# Side-chain swaps in a minibinder against an Actinomycetes transcriptional regulator

The target is a transcriptional regulator from Actinomycetes, possibly a single domain of it.

Target sequence: MLLNLEQQTEGRGVGAVRLGVPVHSRRCVLRQQIGAFIEHRLGDPELTPAAIAEAHHISVRYLYQVFDTHQMTVAAWIRHCRLEHCHRDLADPRLRTRSIRAIASRWGFSDAAHFSRAFRAAYGMSPSDHRQLALGHG

Starting binder sequence: MTKEEVIKNFRKGVEEALDDFRRKMKKAGSSESREKALRHLMDDLNFYAFIFSRKMQAALAAEQ

None of these binders has been made or tested, and all structures and binding effects are computed predictions.

## Trial 1: F47Y, Y48F, I51V and S53L

All four swaps fall in the binder's second helix. F47 rests against target A76, R79, H80, L83 and A118, Y48 against target A121, and I51 against target A122, while S53 has no regular partner. The variant is built from the starting design, the first incumbent, and is predicted to bind neither more strongly nor more weakly.

Y47 keeps most of the old ring's neighbours, F48 meets target R117 and A121, V51 moves to target A121, and L53 grazes target Q71. These mostly conservative swaps probably trade one fit for a similar one. The incumbent stays.

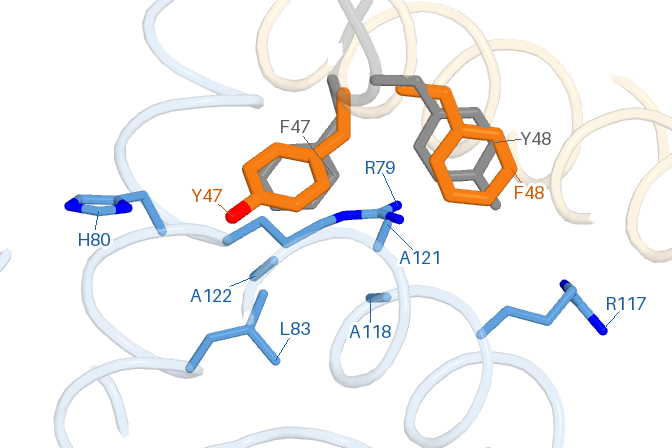
Binder F47Y and Y48F near target R79, H80, L83, R117 and A121, with old side chains in gray, new ones in orange and target residues in blue. Each close-up shows one of several predicted models, with close polar atoms joined by dashes; a bond that most other predictions lack is treated as absent in the text.

## Trial 2: F47S

A small, polar serine replaces the binder ring that lies across target A76, R79, H80, L83 and A118. For F47S, the direction of predicted binding is downward.

The variant has no reliable placement on the target and is dropped. With the surrounding binder residues as they are, the ring likely supplies packing that nothing else replaces.

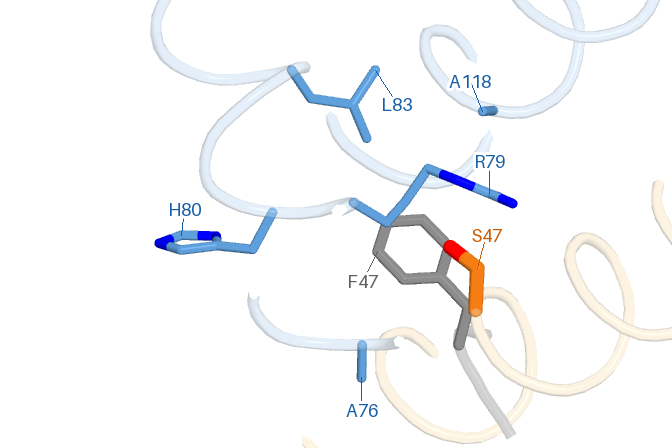
Binder F47S with target A76, R79, H80, L83 and A118.

## Trial 3: N46E

Binder N46, in the second helix, has no lasting contact with the target. Here a swap to glutamate keeps predicted binding steady.

The longer side chain reaches target T73 and hydrogen-bonds to it. Elsewhere, binder H40 meets target H114, while binder F50 leaves target H80. The gains and the loss may cancel, and the incumbent stays.

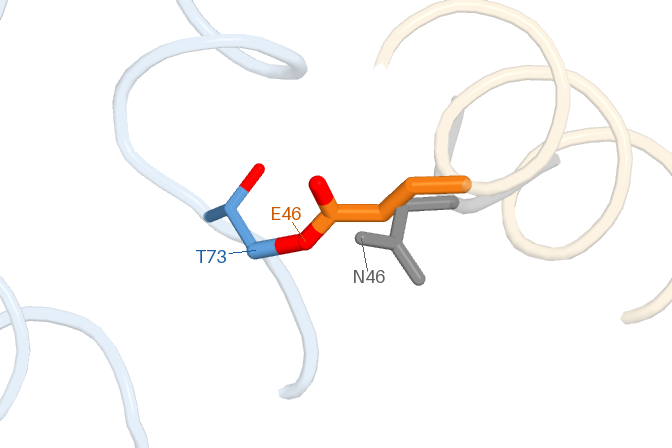
Binder N46E beside target T73.

## Trial 4: F47V and Y48E

Two adjacent binder rings are replaced: F47, on the target patch around R79 and H80, and Y48, on target A121. Following these swaps, modelled binding is reduced.

No dependable pose emerges, and the pair is discarded. Valine covers less surface than phenylalanine, and glutamate brings a charge to a nonpolar contact, so either could contribute.

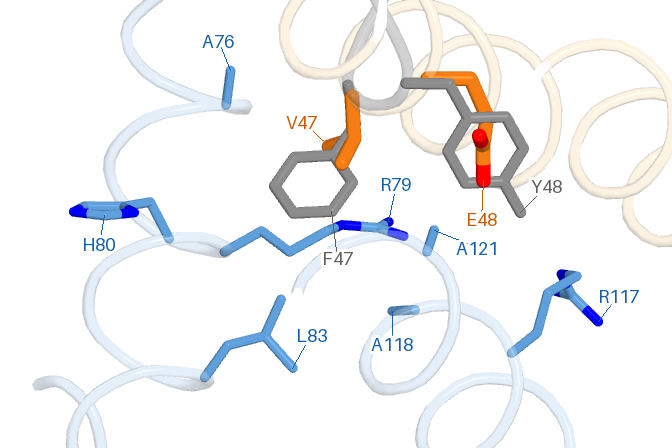
Binder F47V and Y48E with target A76, R79, H80, L83 and A121.

## Trial 5: K55N

Binder K55, late in the second helix, hydrogen-bonds to the backbone of target A122. The K55N variant is built from the incumbent and is predicted to be the stronger binder.

N55 bonds to the backbone of target A121 instead, and the pose shifts. Binder M1 now meets target G124, binder E16 forms a salt bridge with target R117, and binder D43 hydrogen-bonds to target Y64, although binder F50 leaves target H80. The shorter, neutral amide may let the helices settle more favorably. This variant becomes the incumbent.

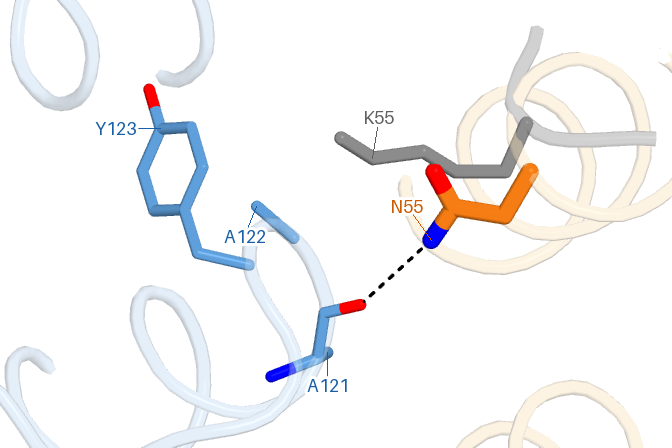
Binder K55N with target A121, A122 and Y123.

## Trial 6: M1F, E16M, D44L and F47Y

Binder M1, at the chain's start, touches target G124, and F47 covers target A76, R79, H80 and L83. E16 in the first helix and D44 in the second form salt bridges with target R117 and R79, respectively. For this set, the computed direction of binding is steeply downward.

The binder cannot be placed with confidence. Removing two acids that pair with arginines is a plausible cause, though no swap is isolated. None is kept.

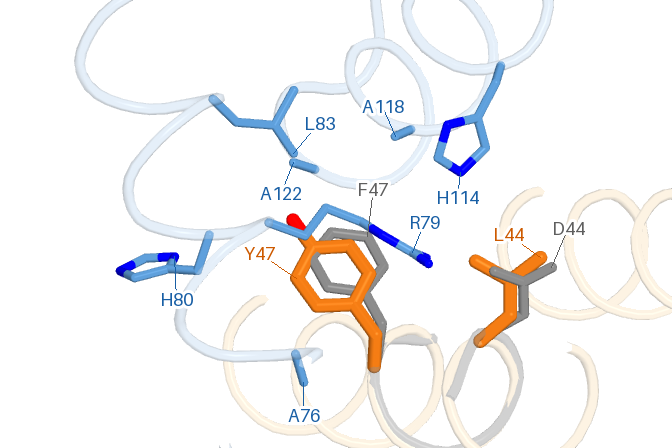
Binder F47Y and D44L, laid onto the earlier design's pose, with target A76, R79, H80, L83 and H114.

## Trial 7: D43V and F47Y

Binder D43, in the second helix, hydrogen-bonds to target Y64 and leans on target A75. F47 sits a turn away, on its patch around target R79. Here the two swaps lower predicted binding.

Y47 keeps the ring's contacts, but V43 only brushes target A75 and R79. Binder E16 loses its salt bridge and N55 its backbone bond, while binder N9 gains a bond to target A121. The cost may lie in this wider rearrangement, and the incumbent stays.

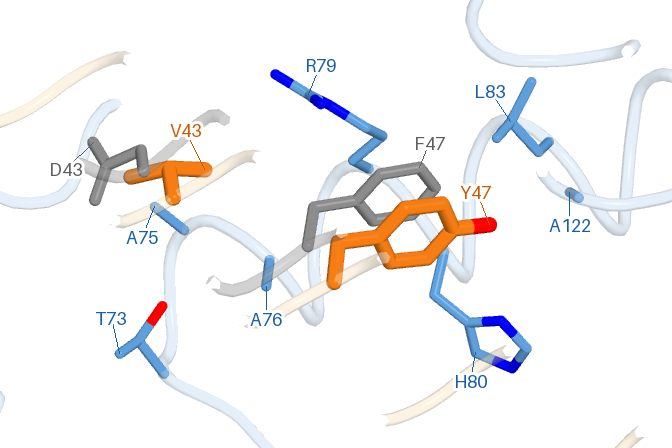
Binder F47Y and D43V with target A75, A76, R79, H80 and L83.

## Trial 8: K12R, D20V, D43L and S53K

Binder K12 and D20 in the first helix, and S53 in the second, have no stable partners. D43 contacts target Y64 and A75. Following the four swaps, predicted binding is enhanced.

R12 lies against target R120 despite their shared charge, and V20 rests on target R117. L43 skims target A75 and R79, and K53 skims target Q71. Binder N9 gains bonds to the backbone of target R120 and A121, and binder D44 to target H114, while binder E16, N46 and N55 lose polar links. Packing along the arginines' hydrocarbon stems may help, but no single swap can be credited. All four enter the incumbent.

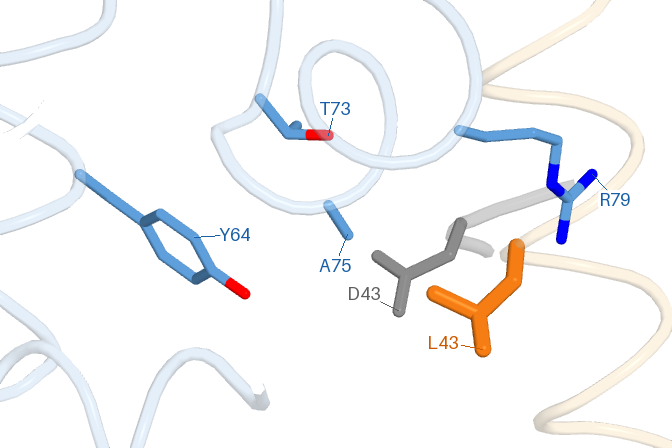
Binder D43L with target Y64, T73, A75 and R79.

## Trial 9: L43M and F47E

Binder L43 lightly touches target A75 and R79, and F47 still covers target A76, R79, H80 and L83. Built from the incumbent, this variant is predicted to be by far the weaker binder.

It has no trustworthy pose and is set aside. Even with target R79 nearby, burying a carboxylate against alanine and leucine is probably costly, though methionine's share is unknown.

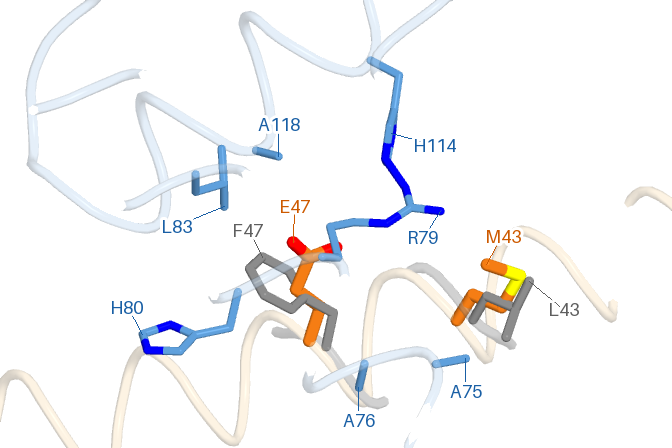
Binder F47E and L43M with target A75, A76, R79, H80 and L83.

## Trial 10: R12E and E16K

Two charges in the binder's first helix are reversed, at R12, which lies on target R120, and E16, which lies on target R117. For this pair, predicted binding points downward.

E12 makes no lasting contact, although its charge complements the arginine, and K16 only grazes target R117. Lost packing or repulsion of the lysine could be responsible. The incumbent stays.

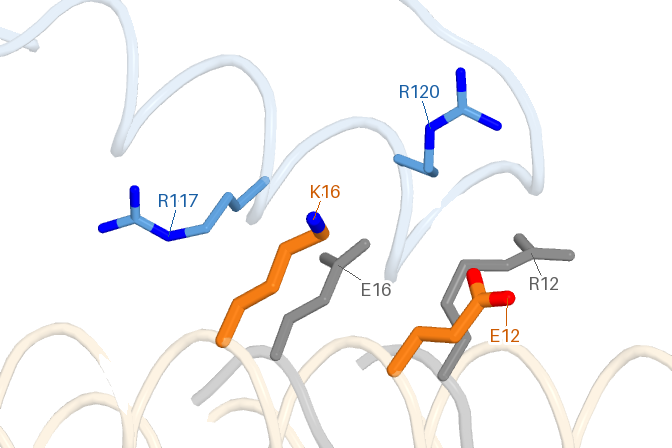
Binder E16K and R12E with target R117 and R120.

## Trial 11: I51N

Binder I51 rests on target A122, and asparagine offers a polar group of similar size. Here the swap lowers modelled binding.

The binder adopts a different pose, with N51 in faint contact with target D68, T69 and T73. In this background, with F47 one turn away, isoleucine seems to help hold the helix in position. The swap is not kept.

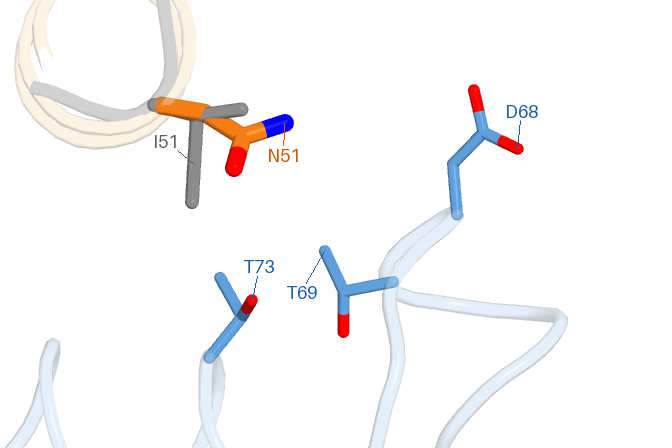
Binder I51N, with the old binder laid onto the new pose, near target D68, T69 and T73.

## Trial 12: S31G

Binder S31 sits early in the second helix, without a regular target partner. Following its swap to glycine, predicted binding is essentially unaltered.

G31 has no partner either, which probably explains the indifference. The incumbent keeps serine.

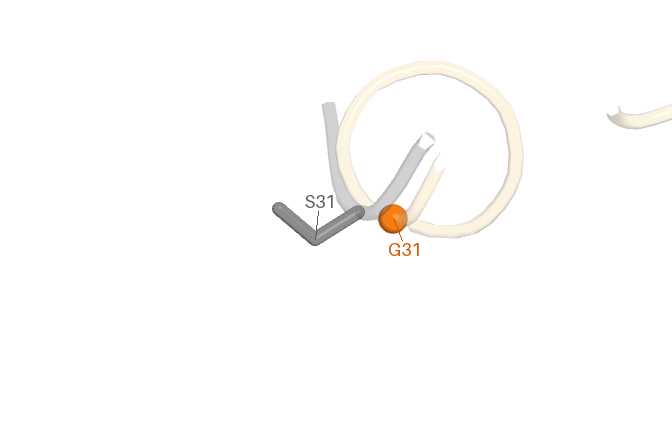
Binder S31G, with no target residue close enough to draw.

## Trial 13: F47V and I51K

Binder F47 covers the patch around target R79 and H80, and I51 meets target A122. The double variant is built from the incumbent and is expected to be a much weaker binder.

No convincing pose results, and it is dropped. Shrinking one nonpolar contact while putting a long, charged side chain at the other may leave the middle of the helix poorly seated.

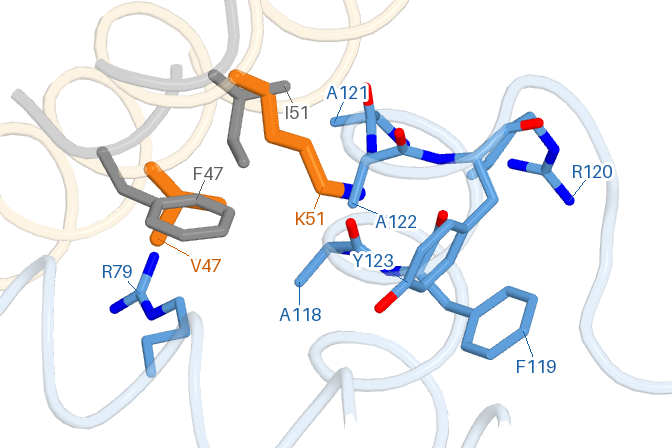
Binder F47V and I51K, laid onto the earlier design's pose, with target R79, A118, A121, A122 and Y123.

## Trial 14: G13S and N46E

Binder G13, in the first helix, has no persistent contact, and N46 now just reaches target T73 and A76. For these swaps, the direction of predicted binding is upward.

E46 lies against target T73 and hydrogen-bonds to it, while S13 brushes target A121. Binder L43 settles onto target A75 and R79, though binder N9 loses its bond to target R120. N46E alone is neutral in trial 3, so the gain may depend on S13 or on the swaps adopted since. Both swaps join the incumbent.

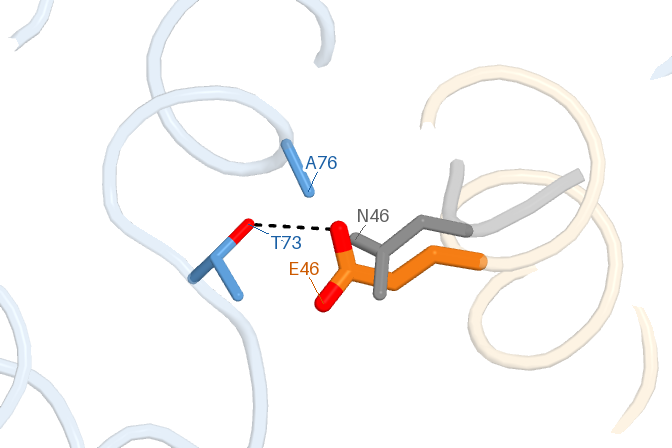
Binder N46E with target T73 and A76.

## Trial 15: N9S and I51V

Binder N9, in the first helix, hydrogen-bonds to the backbone of target A121, and I51 rests on target A122. Here shortening both side chains lowers computed binding.

V51 keeps its contact, but S9 loses the bond and only skims target R120 and A121. Binder L43 and K53 also lose contacts. Serine may be too short to reach the backbone, although its effect is not isolated. The incumbent stays.

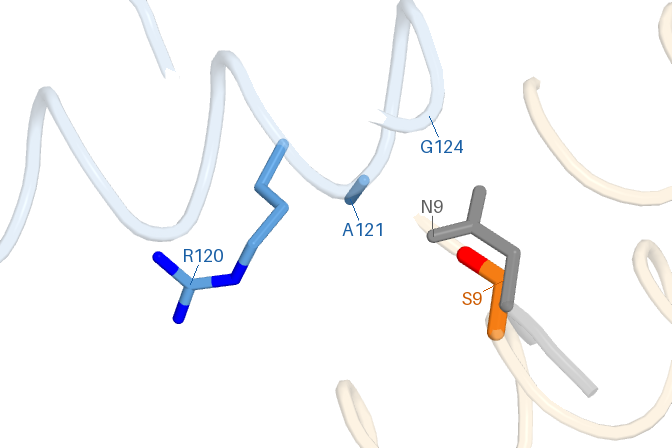
Binder N9S with target R120, A121 and G124.

## Trial 16: E15G and R34K

Neither binder E15, in the first helix, nor R34, in the second, engages the target consistently. Following the swaps, predicted binding is about the same.

The new residues also stay clear of the target, which likely explains the result. Binder L43 loosens from target A75 and R79 without evident cost. Neither swap is carried forward.

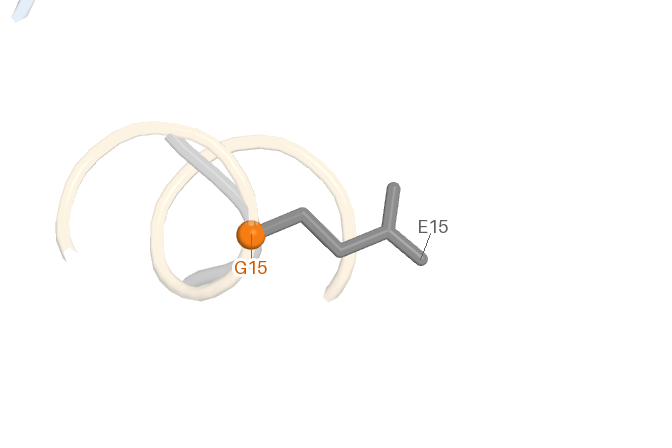
Binder E15G, with no target residue near enough to show.

## Trial 17: R22E

This swap reverses the charge of binder R22, a first-helix residue with no steady partner. Built from the incumbent, the variant is predicted to be neither stronger nor weaker.

E22 also finds no partner, so charge here appears to matter little. Binder L43 slips from target R79 and binder K53 loses a bond to target Q71, with no apparent penalty. The incumbent stays.

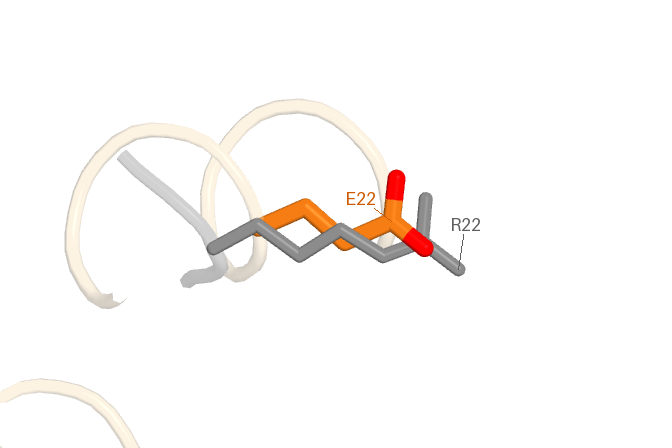
Binder R22E, with no target residue within drawing range.

## Trial 18: F47S and I51N

Binder F47 lies on target A76, R79, H80 and L83, and I51, one turn along, on target A122. For the two polar replacements together, the direction of predicted binding is steeply upward.

S47 sits against target R79, and N51 against target A121 and A122. Binder N9 regains its bond to the backbone of target R120, binder S13 closes onto target A121, and binder E46 onto target A76.

Each swap alone lowers predicted binding in an earlier background (trials 2 and 11), so the benefit appears to depend on their pairing, on S13 and E46, or on both. Losing the bulky ring may let both helices seat more closely, but the contacts do not fully explain so large a gain. The variant becomes the incumbent.

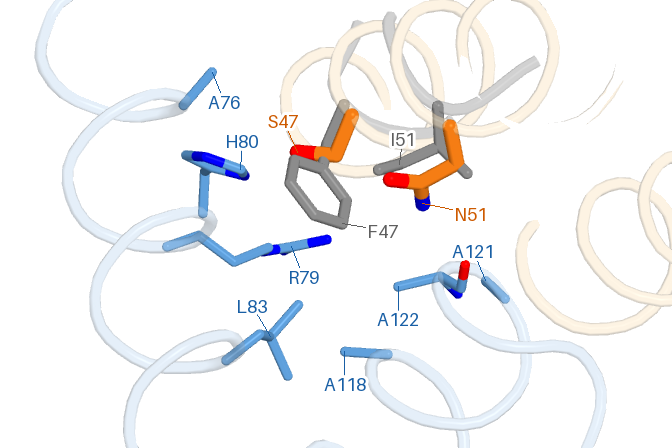
Binder F47S and I51N with target A76, R79, H80, L83, A121 and A122.

## Trial 19: E16R, V20T, D44R and N55Q

Binder E16 grazes target R117, and V20 rests on that same arginine. D44 forms a salt bridge with target R79, and N55 now bonds to the backbone of target A122. Here the four swaps sharply lower predicted binding.

No reliable pose remains. Turning two acids into arginines opposite target arginines probably causes repulsion, though the other swaps may contribute. None is kept.

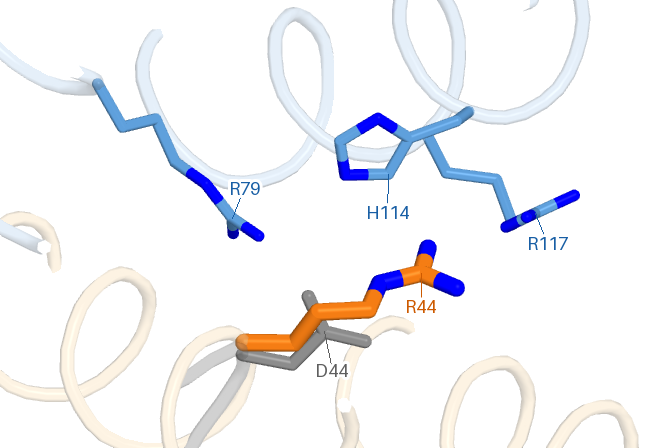
Binder D44R, laid onto the earlier design's pose, with target R79, H114 and R117.

## The final design

The best design overall comes from trial 18 and carries K12R, G13S, D20V, D43L, N46E, F47S, I51N, S53K and K55N. It is predicted to bind far better than the start, and its interface is modelled with confidence.

Final binder sequence: MTKEEVIKNFRRSVEEALDVFRRKMKKAGSSESREKALRHLMLDLESYAFNFKRNMQAALAAEQ

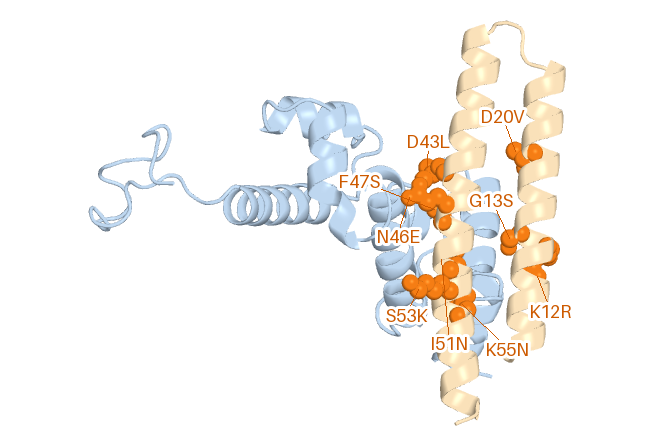
The whole final complex, with the target in pale blue, the binder in pale orange and side chains that differ from the start as orange spheres.

## What this target wants from a binder

Around target R120 to A122, the predictions favor side chains that donate hydrogen bonds to the backbone. Binder N9, N55 and R54 do this, and R54 also pairs with target E84. Binder S13, Y48 and N51 fit against the alanines there. Nearby, binder R12 and V20 offer packing surface to target R120 and R117.

From target M72 to H80, they favor acids flanked by nonpolar side chains. Binder D44 pairs with target R79, and binder E46 bonds to target T73. On either side, binder L43 covers target A75, A76 and R79, and binder F50 covers target M72 and H80.

Binder positions 47 and 51 are best chosen together. Phenylalanine with isoleucine is workable, but in the final background the predictions strongly prefer the small, neutral pair of serine and asparagine.

The predictions disfavor variants that put charge at binder 47, 48 or 51, place positive residues at 16 or 44, remove the acid at 44, or shorten N9, although each of these lessons comes from combined swaps. The swaps tried away from the interface, at binder 15, 22, 31 and 34, offer no predicted gain.